# Designing a minibinder for a Phytophthora DUF7587 domain-containing protein

Target sequence: MPSTTAKIVAQYECDQIPSKLYRVRYSGNQSLKSRCRPAFTVSNDFKTAVEQHLTWCSCEPTPFVSLFGDQNHAMNWAHHLLEHGYHDVVLLEIDSSRLGPLFRVRDLVTNHKVQTTLPEYMYQDEYLVLRKIPRRSIINKISVELEK

Starting binder sequence: MEDFNFGEGASPNEKFNILKDIVRRRIKENGEDIKEVAKEAIEALKEEGLTDEDTDNIVKRALKEVLEE

A model of the two together, with the target as the first chain:
Amino acid sequence: MPSTTAKIVAQYECDQIPSKLYRVRYSGNQSLKSRCRPAFTVSNDFKTAVEQHLTWCSCEPTPFVSLFGDQNHAMNWAHHLLEHGYHDVVLLEIDSSRLGPLFRVRDLVTNHKVQTTLPEYMYQDEYLVLRKIPRRSIINKISVELEK
Amino acid sequence: MEDFNFGEGASPNEKFNILKDIVRRRIKENGEDIKEVAKEAIEALKEEGLTDEDTDNIVKRALKEVLEE
Repeated sequence: MPSTTAKIVAQYECDQIPSKLYRVRYSGNQSLKSRCRPAFTVSNDFKTAVEQHLTWCSCEPTPFVSLFGDQNHAMNWAHHLLEHGYHDVVLLEIDSSRLGPLFRVRDLVTNHKVQTTLPEYMYQDEYLVLRKIPRRSIINKISVELEK
Repeated sequence: MEDFNFGEGASPNEKFNILKDIVRRRIKENGEDIKEVAKEAIEALKEEGLTDEDTDNIVKRALKEVLEE
């Protein structure tokens, strides 16, 4: 029997996801788990959590973990982090078939009335997984270093 | 002089952390004027396409957090 949260989540799951998704871990953020658990009573709770996640400097925890759809995009972010003095930068390759519920942010904004003031290029390649990236979903780890 | 460059594809929270790090280095380590650093951060965020309201809120929050450390 699906819970109310599970029924709401199902309304927003993306139909088409890449077989691989990417996450960057670094000295400033090693987490693969969201700061709070999903708890949605009505569909607006889900949309509010996504809008919160899309807000710069948000203090409010959301039940989502961000992933990149494109490896080059994730690698560019990783190099950017190195340029700003972060260390222990690792690009994770994730098997999307081993993740829980997935959402495409662009789809949520375009087709599900999620509101954002962000320009599209900031979220066009962003996917959200509910709650966590399980260790078993990690199929490759690439340590990223500054090139000579 | 470190400019405000936030990269593509990062989550807003991760970009906010980079903003704070740059602000911290420029104000606390390099002794730059707070108003001048704020103006440059605002201009950079506007070039990224953020609204005036979001830009003002983000920069005010970054300054508050850095100065309260």

All structures and outcomes here are computed by a model, with none measured in the laboratory.

## The binder's helices and the target's tryptophans

Trial 1. How do K15L in the binder's helix 1 and D54N in helix 3 compare with the reference, the best design so far?

Prediction: The pair is deleterious, so the starting design remains the reference. Binder K15 lies against target W56, and leucine reaches target W77 as well. Binder N54 preserves the aspartate's hydrogen bond to target T117, while binder E2 loses its bond to target H84. Both mutations remove a charge, but their effects cannot be separated.

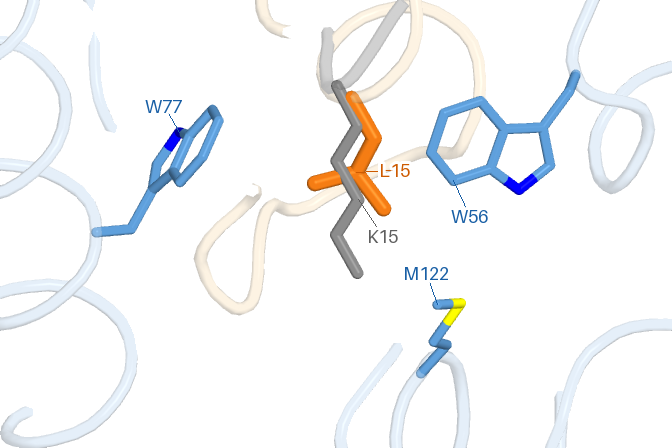
K15L beside target W56, W77 and M122, with the old side chain gray, the new one orange and target residues blue. These views use one predicted model apiece and draw its polar contacts as dashes; the text goes by what most predictions agree on, which may be fewer bonds.

Trial 2. What about R25H in helix 1 with L50Y in the loop after helix 2?

Prediction: The binder is far less likely to bind, by the model, and both are dropped. Binder R25 only grazes target H84, whereas L50 nestles against target W56 and M122. The mutant cannot be placed reliably on the target. A bulky, polar tyrosine may fit the leucine's space poorly, though R25H could contribute.

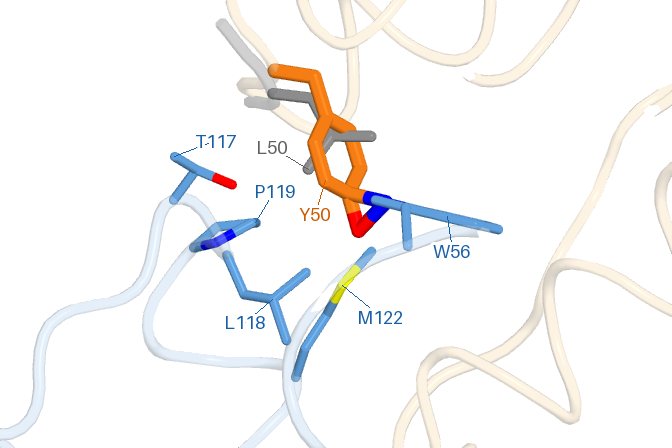
L50Y with target W56, L118 and M122.

Trial 3. What does E14N alone do in helix 1?

Prediction: It is expected to reduce affinity and is not kept. Binder E14 rests against target Y26 and W77 and hydrogen-bonds to target N29. Asparagine retains only W77, suggesting that the glutamate's reach, its charge or both matter.

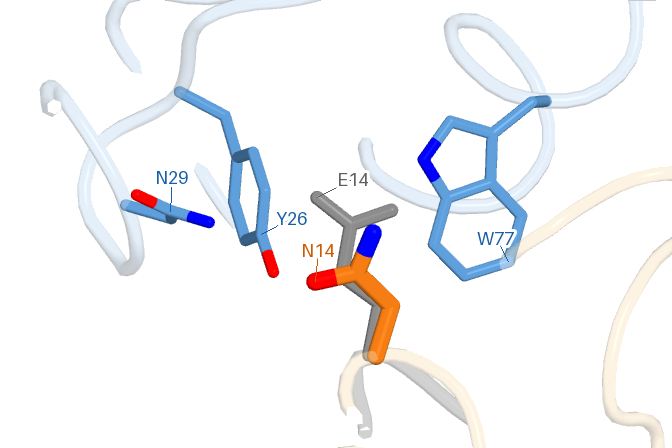
E14N with target Y26, N29 and W77.

## The N-terminal loop and the helices flanking W56

Trial 4. How does the binder respond to F6L in its N-terminal loop and E48M in helix 2?

Prediction: The pair is strongly beneficial and becomes the reference. Leucine keeps the phenylalanine's contact with target W56. Methionine gives up the glutamate's side-chain hydrogen bond to target Y121, retains the backbone bond and the contact with target M122, and adds W56. A flexible, nonpolar side chain plausibly suits this hydrophobic patch better than a carboxylate, although neither mutation is tested alone.

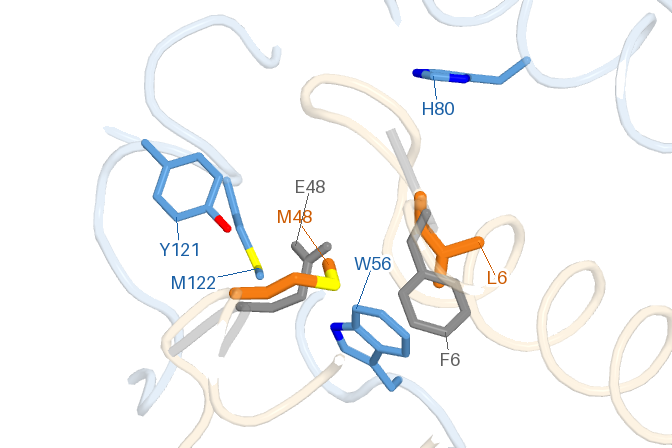
E48M and F6L with target W56, H80, Y121 and M122.

Trial 5. What follows from D21N in helix 1 and N57R in helix 3?

Prediction: The effect is neutral, and the reference stands. Binder N21 still hydrogen-bonds to target Y86, so that bond needs no charge. Binder N57 only brushes target C57, whereas arginine bonds to the backbone of target W56. Meanwhile binder F16 slips off W56, perhaps offsetting the gain.

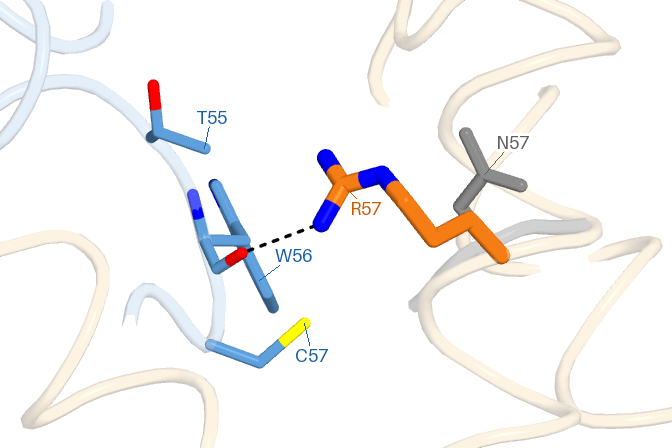
N57R with target T55, W56 and C57.

Trial 6. And D3E, L6F and G7A in the N-terminal loop, together with K15Q?

Prediction: Expected affinity is about unchanged, and none is retained. Binder E3 loses the aspartate's backbone bond to target H84, while A7 and Q15 gain contact with target W77. Restored F6 meets target W56 as leucine does. This hints that M48 mattered more in trial 4, though the accompanying mutations blur the comparison.

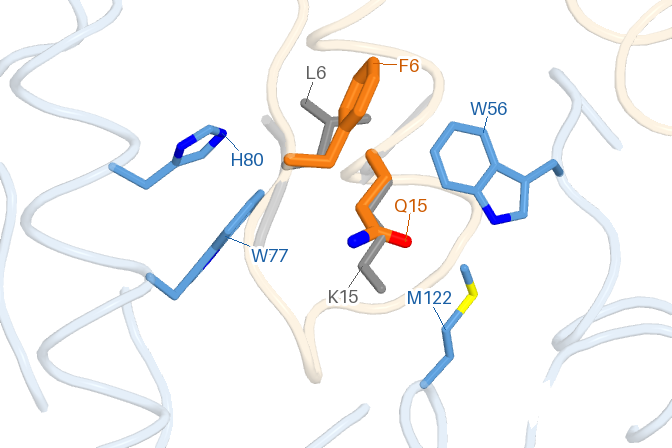
K15Q and L6F with target W56, W77 and H80.

Trial 7. What happens when D3Q accompanies L45Y in helix 2?

Prediction: The combination is strongly deleterious and is discarded. Binder Q3 loses the backbone bond to target H84. Y45 touches target W56 as leucine does, but binder M48 loses that contact. Since trial 6 tolerates losing the H84 bond, crowding by tyrosine around W56 is the likelier explanation.

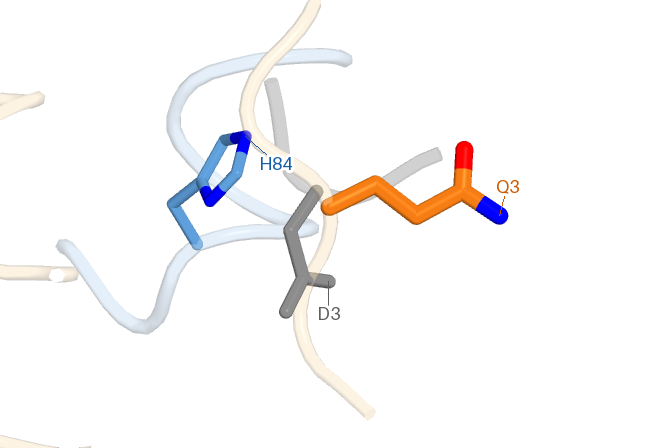
D3Q with target H84.

Trial 8. Does D3Y on its own change anything?

Prediction: It is neutral and is left behind. The binder's backbone hydrogen bond shifts from target H84 to H80, and binder P12 gains contact with target H53. Position 3 seems tolerant, as might be expected of a residue that bonds through its backbone.

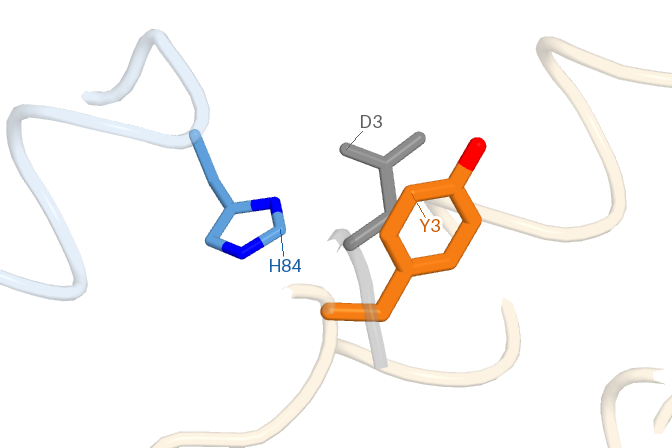
D3Y with target H84.

## The start of helix 1 and the loops near Y121

Trial 9. What comes of N13Q, near the start of helix 1?

Prediction: It is expected to enhance affinity and joins the reference. Both amides only skim target W56 and S58, although binder P12 gains contact with target H53. The contacts explain little here; glutamine's greater preference for helices may help.

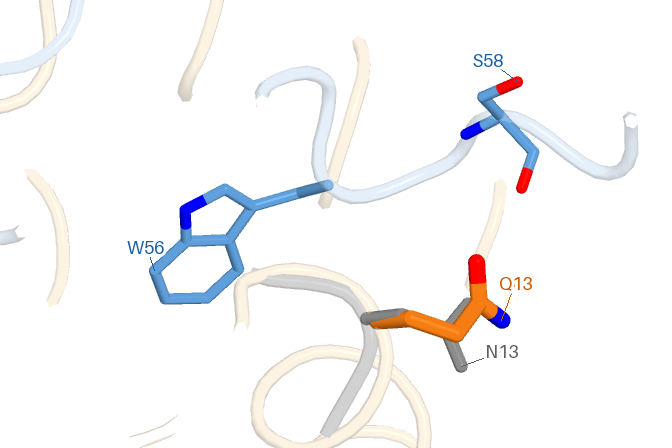
N13Q with target W56 and S58.

Trial 10. How do N5H, K15Y, M48I and the loop mutation T51Y fare together?

Prediction: Binding is much less likely, by the model, so the reference holds. Binder H5 keeps the backbone bond to target H84, Y15 spreads from target W56 onto W77 and M122, and Y51 finds no lasting partner. Binder I48 and L50 both lose M122, and L6 loses W56. The large ring or the branched isoleucine may disrupt this hydrophobic cluster.

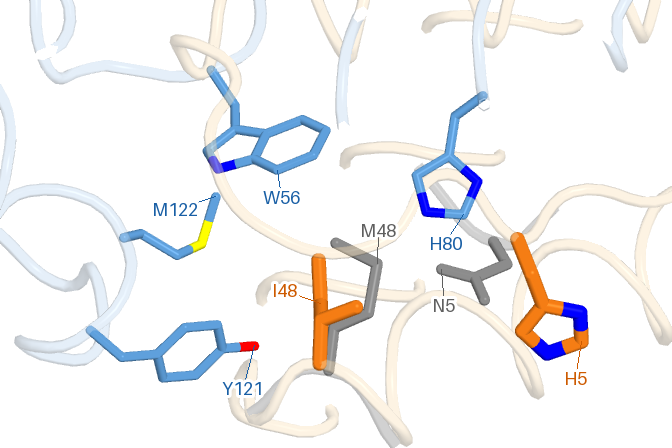
M48I and N5H with target W56, H80, Y121 and M122.

Trial 11. Does reversing a charge with E8K in the N-terminal loop matter?

Prediction: The swap is neutral and is not adopted. Lysine lies against target Y121 just as glutamate does, suggesting that this contact depends more on the side chain's carbon stem than on its charge.

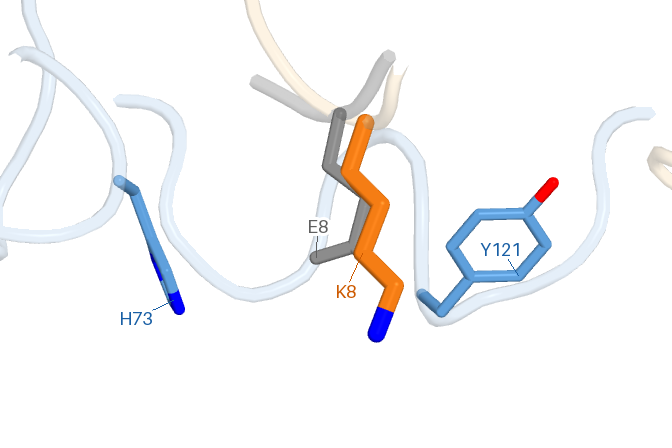
E8K with target H73 and Y121.

Trial 12. What of D3E with G49E, just after helix 2?

Prediction: Expected affinity falls, and the reference is unchanged. Binder G49 scarcely meets target P119, while glutamate settles against P119 and Y121. Binder E3 engages target H84, but R25 loses its bond to that residue's backbone. The mostly richer contacts do not explain the decline.

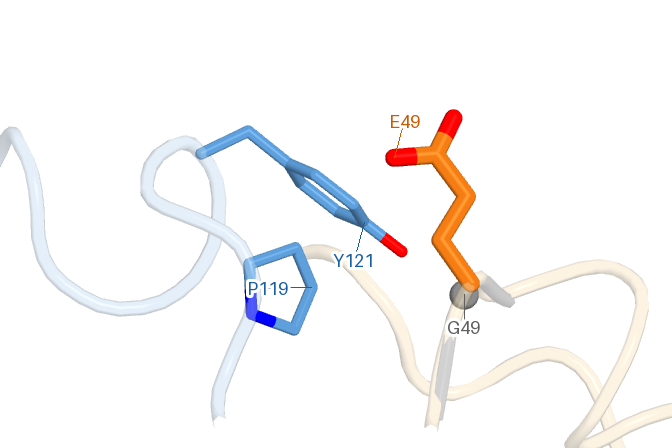
G49E with target P119 and Y121.

Trial 13. Where do E2Y, N5Q and G9V in the N-terminal loop, plus K15H, leave the binder?

Prediction: It is less likely to bind, by the model, and all are set aside. Binder V9 reaches target F68, D125 and E126, well beyond the glycine, and H15 adds target W77. However, binder positions 2 and 5 lose their bonds to target H84, L6 leaves target W56, and D3 approaches the like-charged target E83. The loop may have shifted unfavorably.

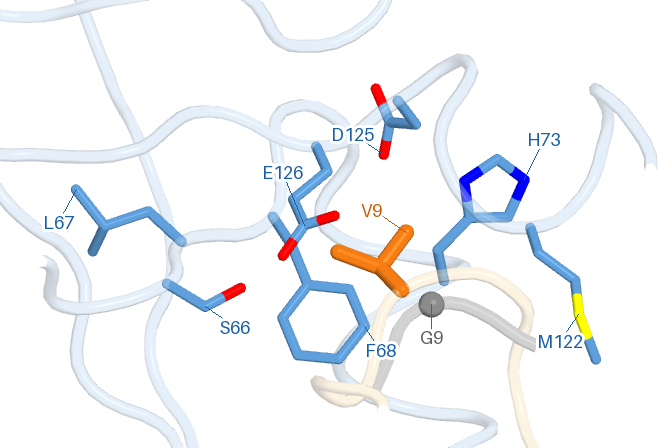
G9V with target F68, D125 and E126.

Trial 14. What is the effect of E8D and G49N, one in each loop?

Prediction: They are deleterious together and go no further. Binder D8 keeps the contact with target Y121, and N49 meets target P119 more closely than glycine does. Elsewhere, binder E14 loses its bond to target N29 and P12 leaves target H53, indirect changes that could account for the result.

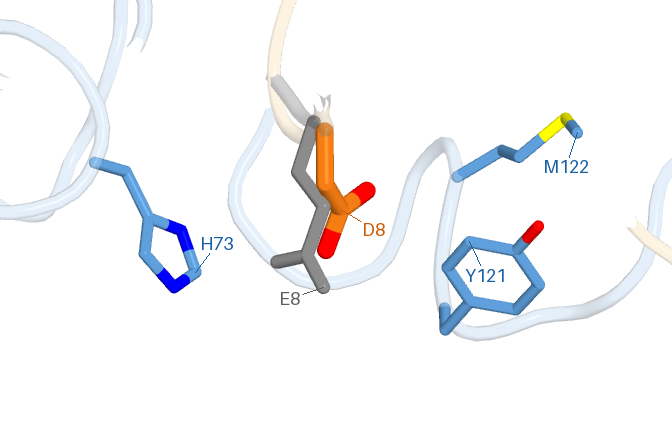
E8D with target H73, Y121 and M122.

## Helix 3 and the aromatic surface around W56 and W77

Trial 15. How is I58F in helix 3 received?

Prediction: It is expected to reduce affinity, so isoleucine stays. Binder I58 touches target W56, and phenylalanine adds target C57, while binder R25 loses its backbone partner, target H84. The ring may be too bulky for this spot despite its extra contact.

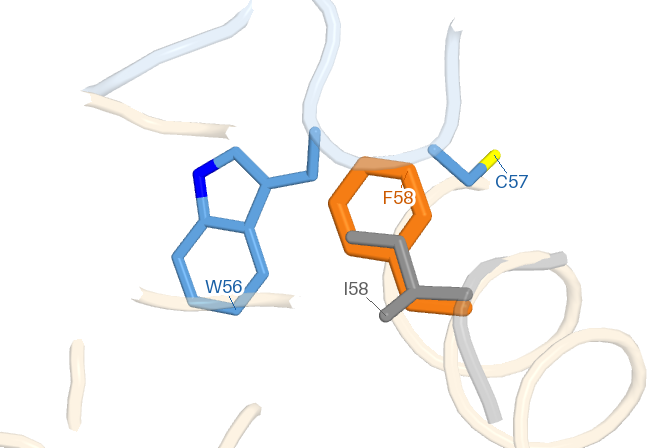
I58F with target W56 and C57.

Trial 16. What about E8P and A10G in the N-terminal loop, N17Q in helix 1, and G49E?

Prediction: The set is beneficial and becomes the reference. Binder position 8 leaves target Y121, with proline fitting against target N76, W77 and H80 and bonding through its backbone to H73. Binder G10 loosens the alanine's contact with W77, Q17 remains marginal to target Y86, and E49 meets target P119 and Y121. Proline may steady the loop against the target's helix, but no mutation is isolated, and G49E also appears in the unfavorable trial 12.

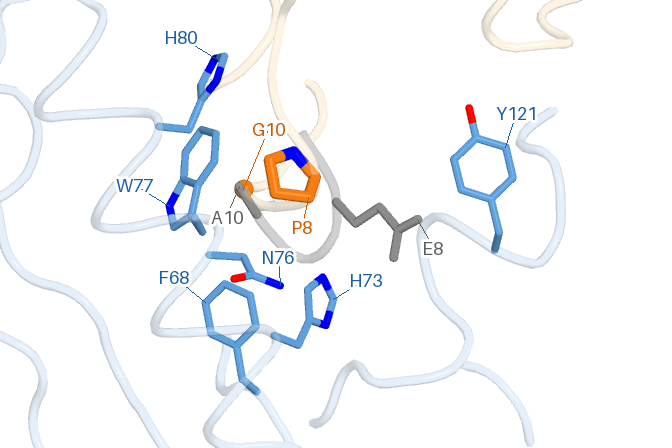
E8P and A10G with target H73, N76, W77 and H80.

Trial 17. How do the loop mutations L6P and L50F play out?

Prediction: Binding becomes less likely, by the model, and both leucines remain. Each replacement keeps target W56, with binder P6 adding target W77 and H80, and F50 adding target L118. Yet binder N5 and G7 lose their backbone bonds to H80. Proline may distort the loop, or position 50 may disfavor rings, which would also fit trial 2.

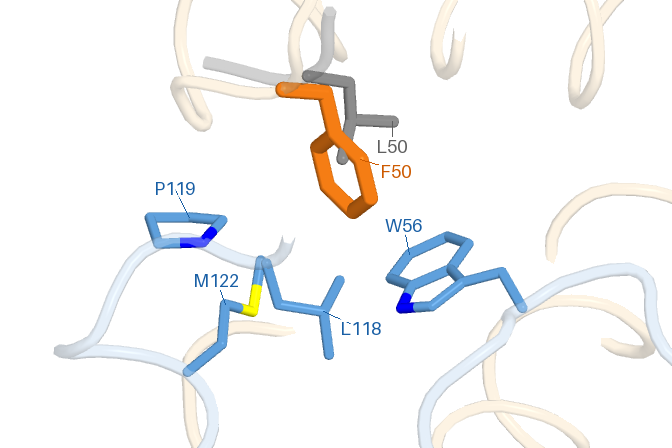
L50F with target W56, L118 and M122.

Trial 18. What results from combining L6Q, E14Q, K15M and E49Y?

Prediction: The set is expected to reduce affinity sharply and is not carried forward. Binder Q6 lets go of target W56, Q14 loses the hydrogen bonds to target Y26 and N29, and Y49 retreats from target P119 and Y121. Binder M15 adds target W77, but the loop's backbone bonds to target H80 disappear. With so many losses, no single mutation can be blamed.

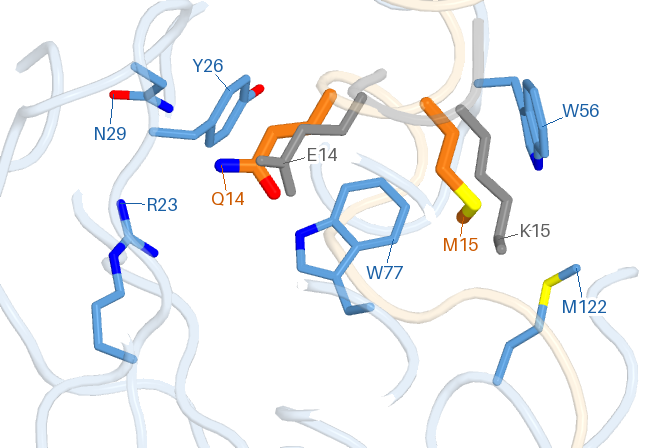
E14Q and K15M with target Y26, N29, W56 and W77.

## The interface as a whole

The best design comes from trial 16 and carries F6L, E8P, A10G, N13Q, N17Q, E48M and G49E. It is predicted to be far more likely to bind than the starting design, and its interface is modelled with confidence.

Final binder sequence: MEDFNLGPGGSPQEKFQILKDIVRRRIKENGEDIKEVAKEAIEALKEMELTDEDTDNIVKRALKEVLEE

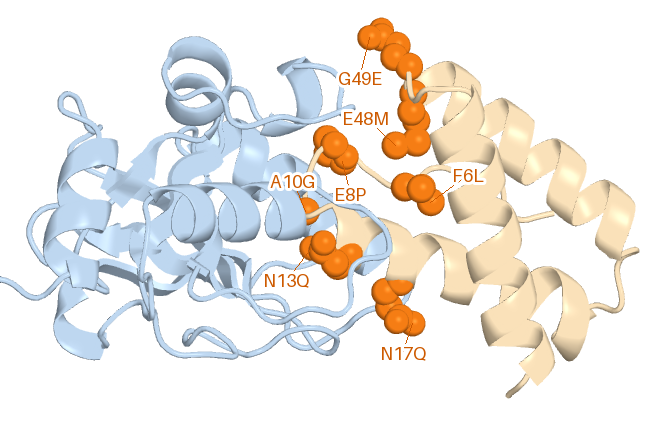
The final complex, with the target pale blue, the binder pale orange and side chains that differ from the start as orange spheres.

What does this target want? The predictions favor a snug, largely nonpolar surround for target W56, supplied by binder L6, P12, F16, M48, L50 and I58 together with K15. Methionine at 48 and leucine at 50 also cover target M122. Along the target's helix, the favored design places binder P8 and I18 against W77, with backbone bonds from binder N5 and G7 to target H80.

Around these patches, the predictions favor polar groups with enough reach. Binder E14 bonds to target Y26 and N29, and in the final model binder Q13 bonds to the backbone of target Q52, H53 and T55. Binder D21 and D54 supply hydrogen bonds to target Y86 and T117, respectively.

The predictions disfavor shortening binder E14 to asparagine and placing an aromatic ring at 58, and probably at 45 or 50, where the evidence comes from combined mutations. Replacing binder K15 repeatedly adds contact with target W77 without appearing in an improved design. Extra contacts alone are a poor guide, and the model tends to favor designs that preserve the fit around W56 and the hydrogen bonds bordering it.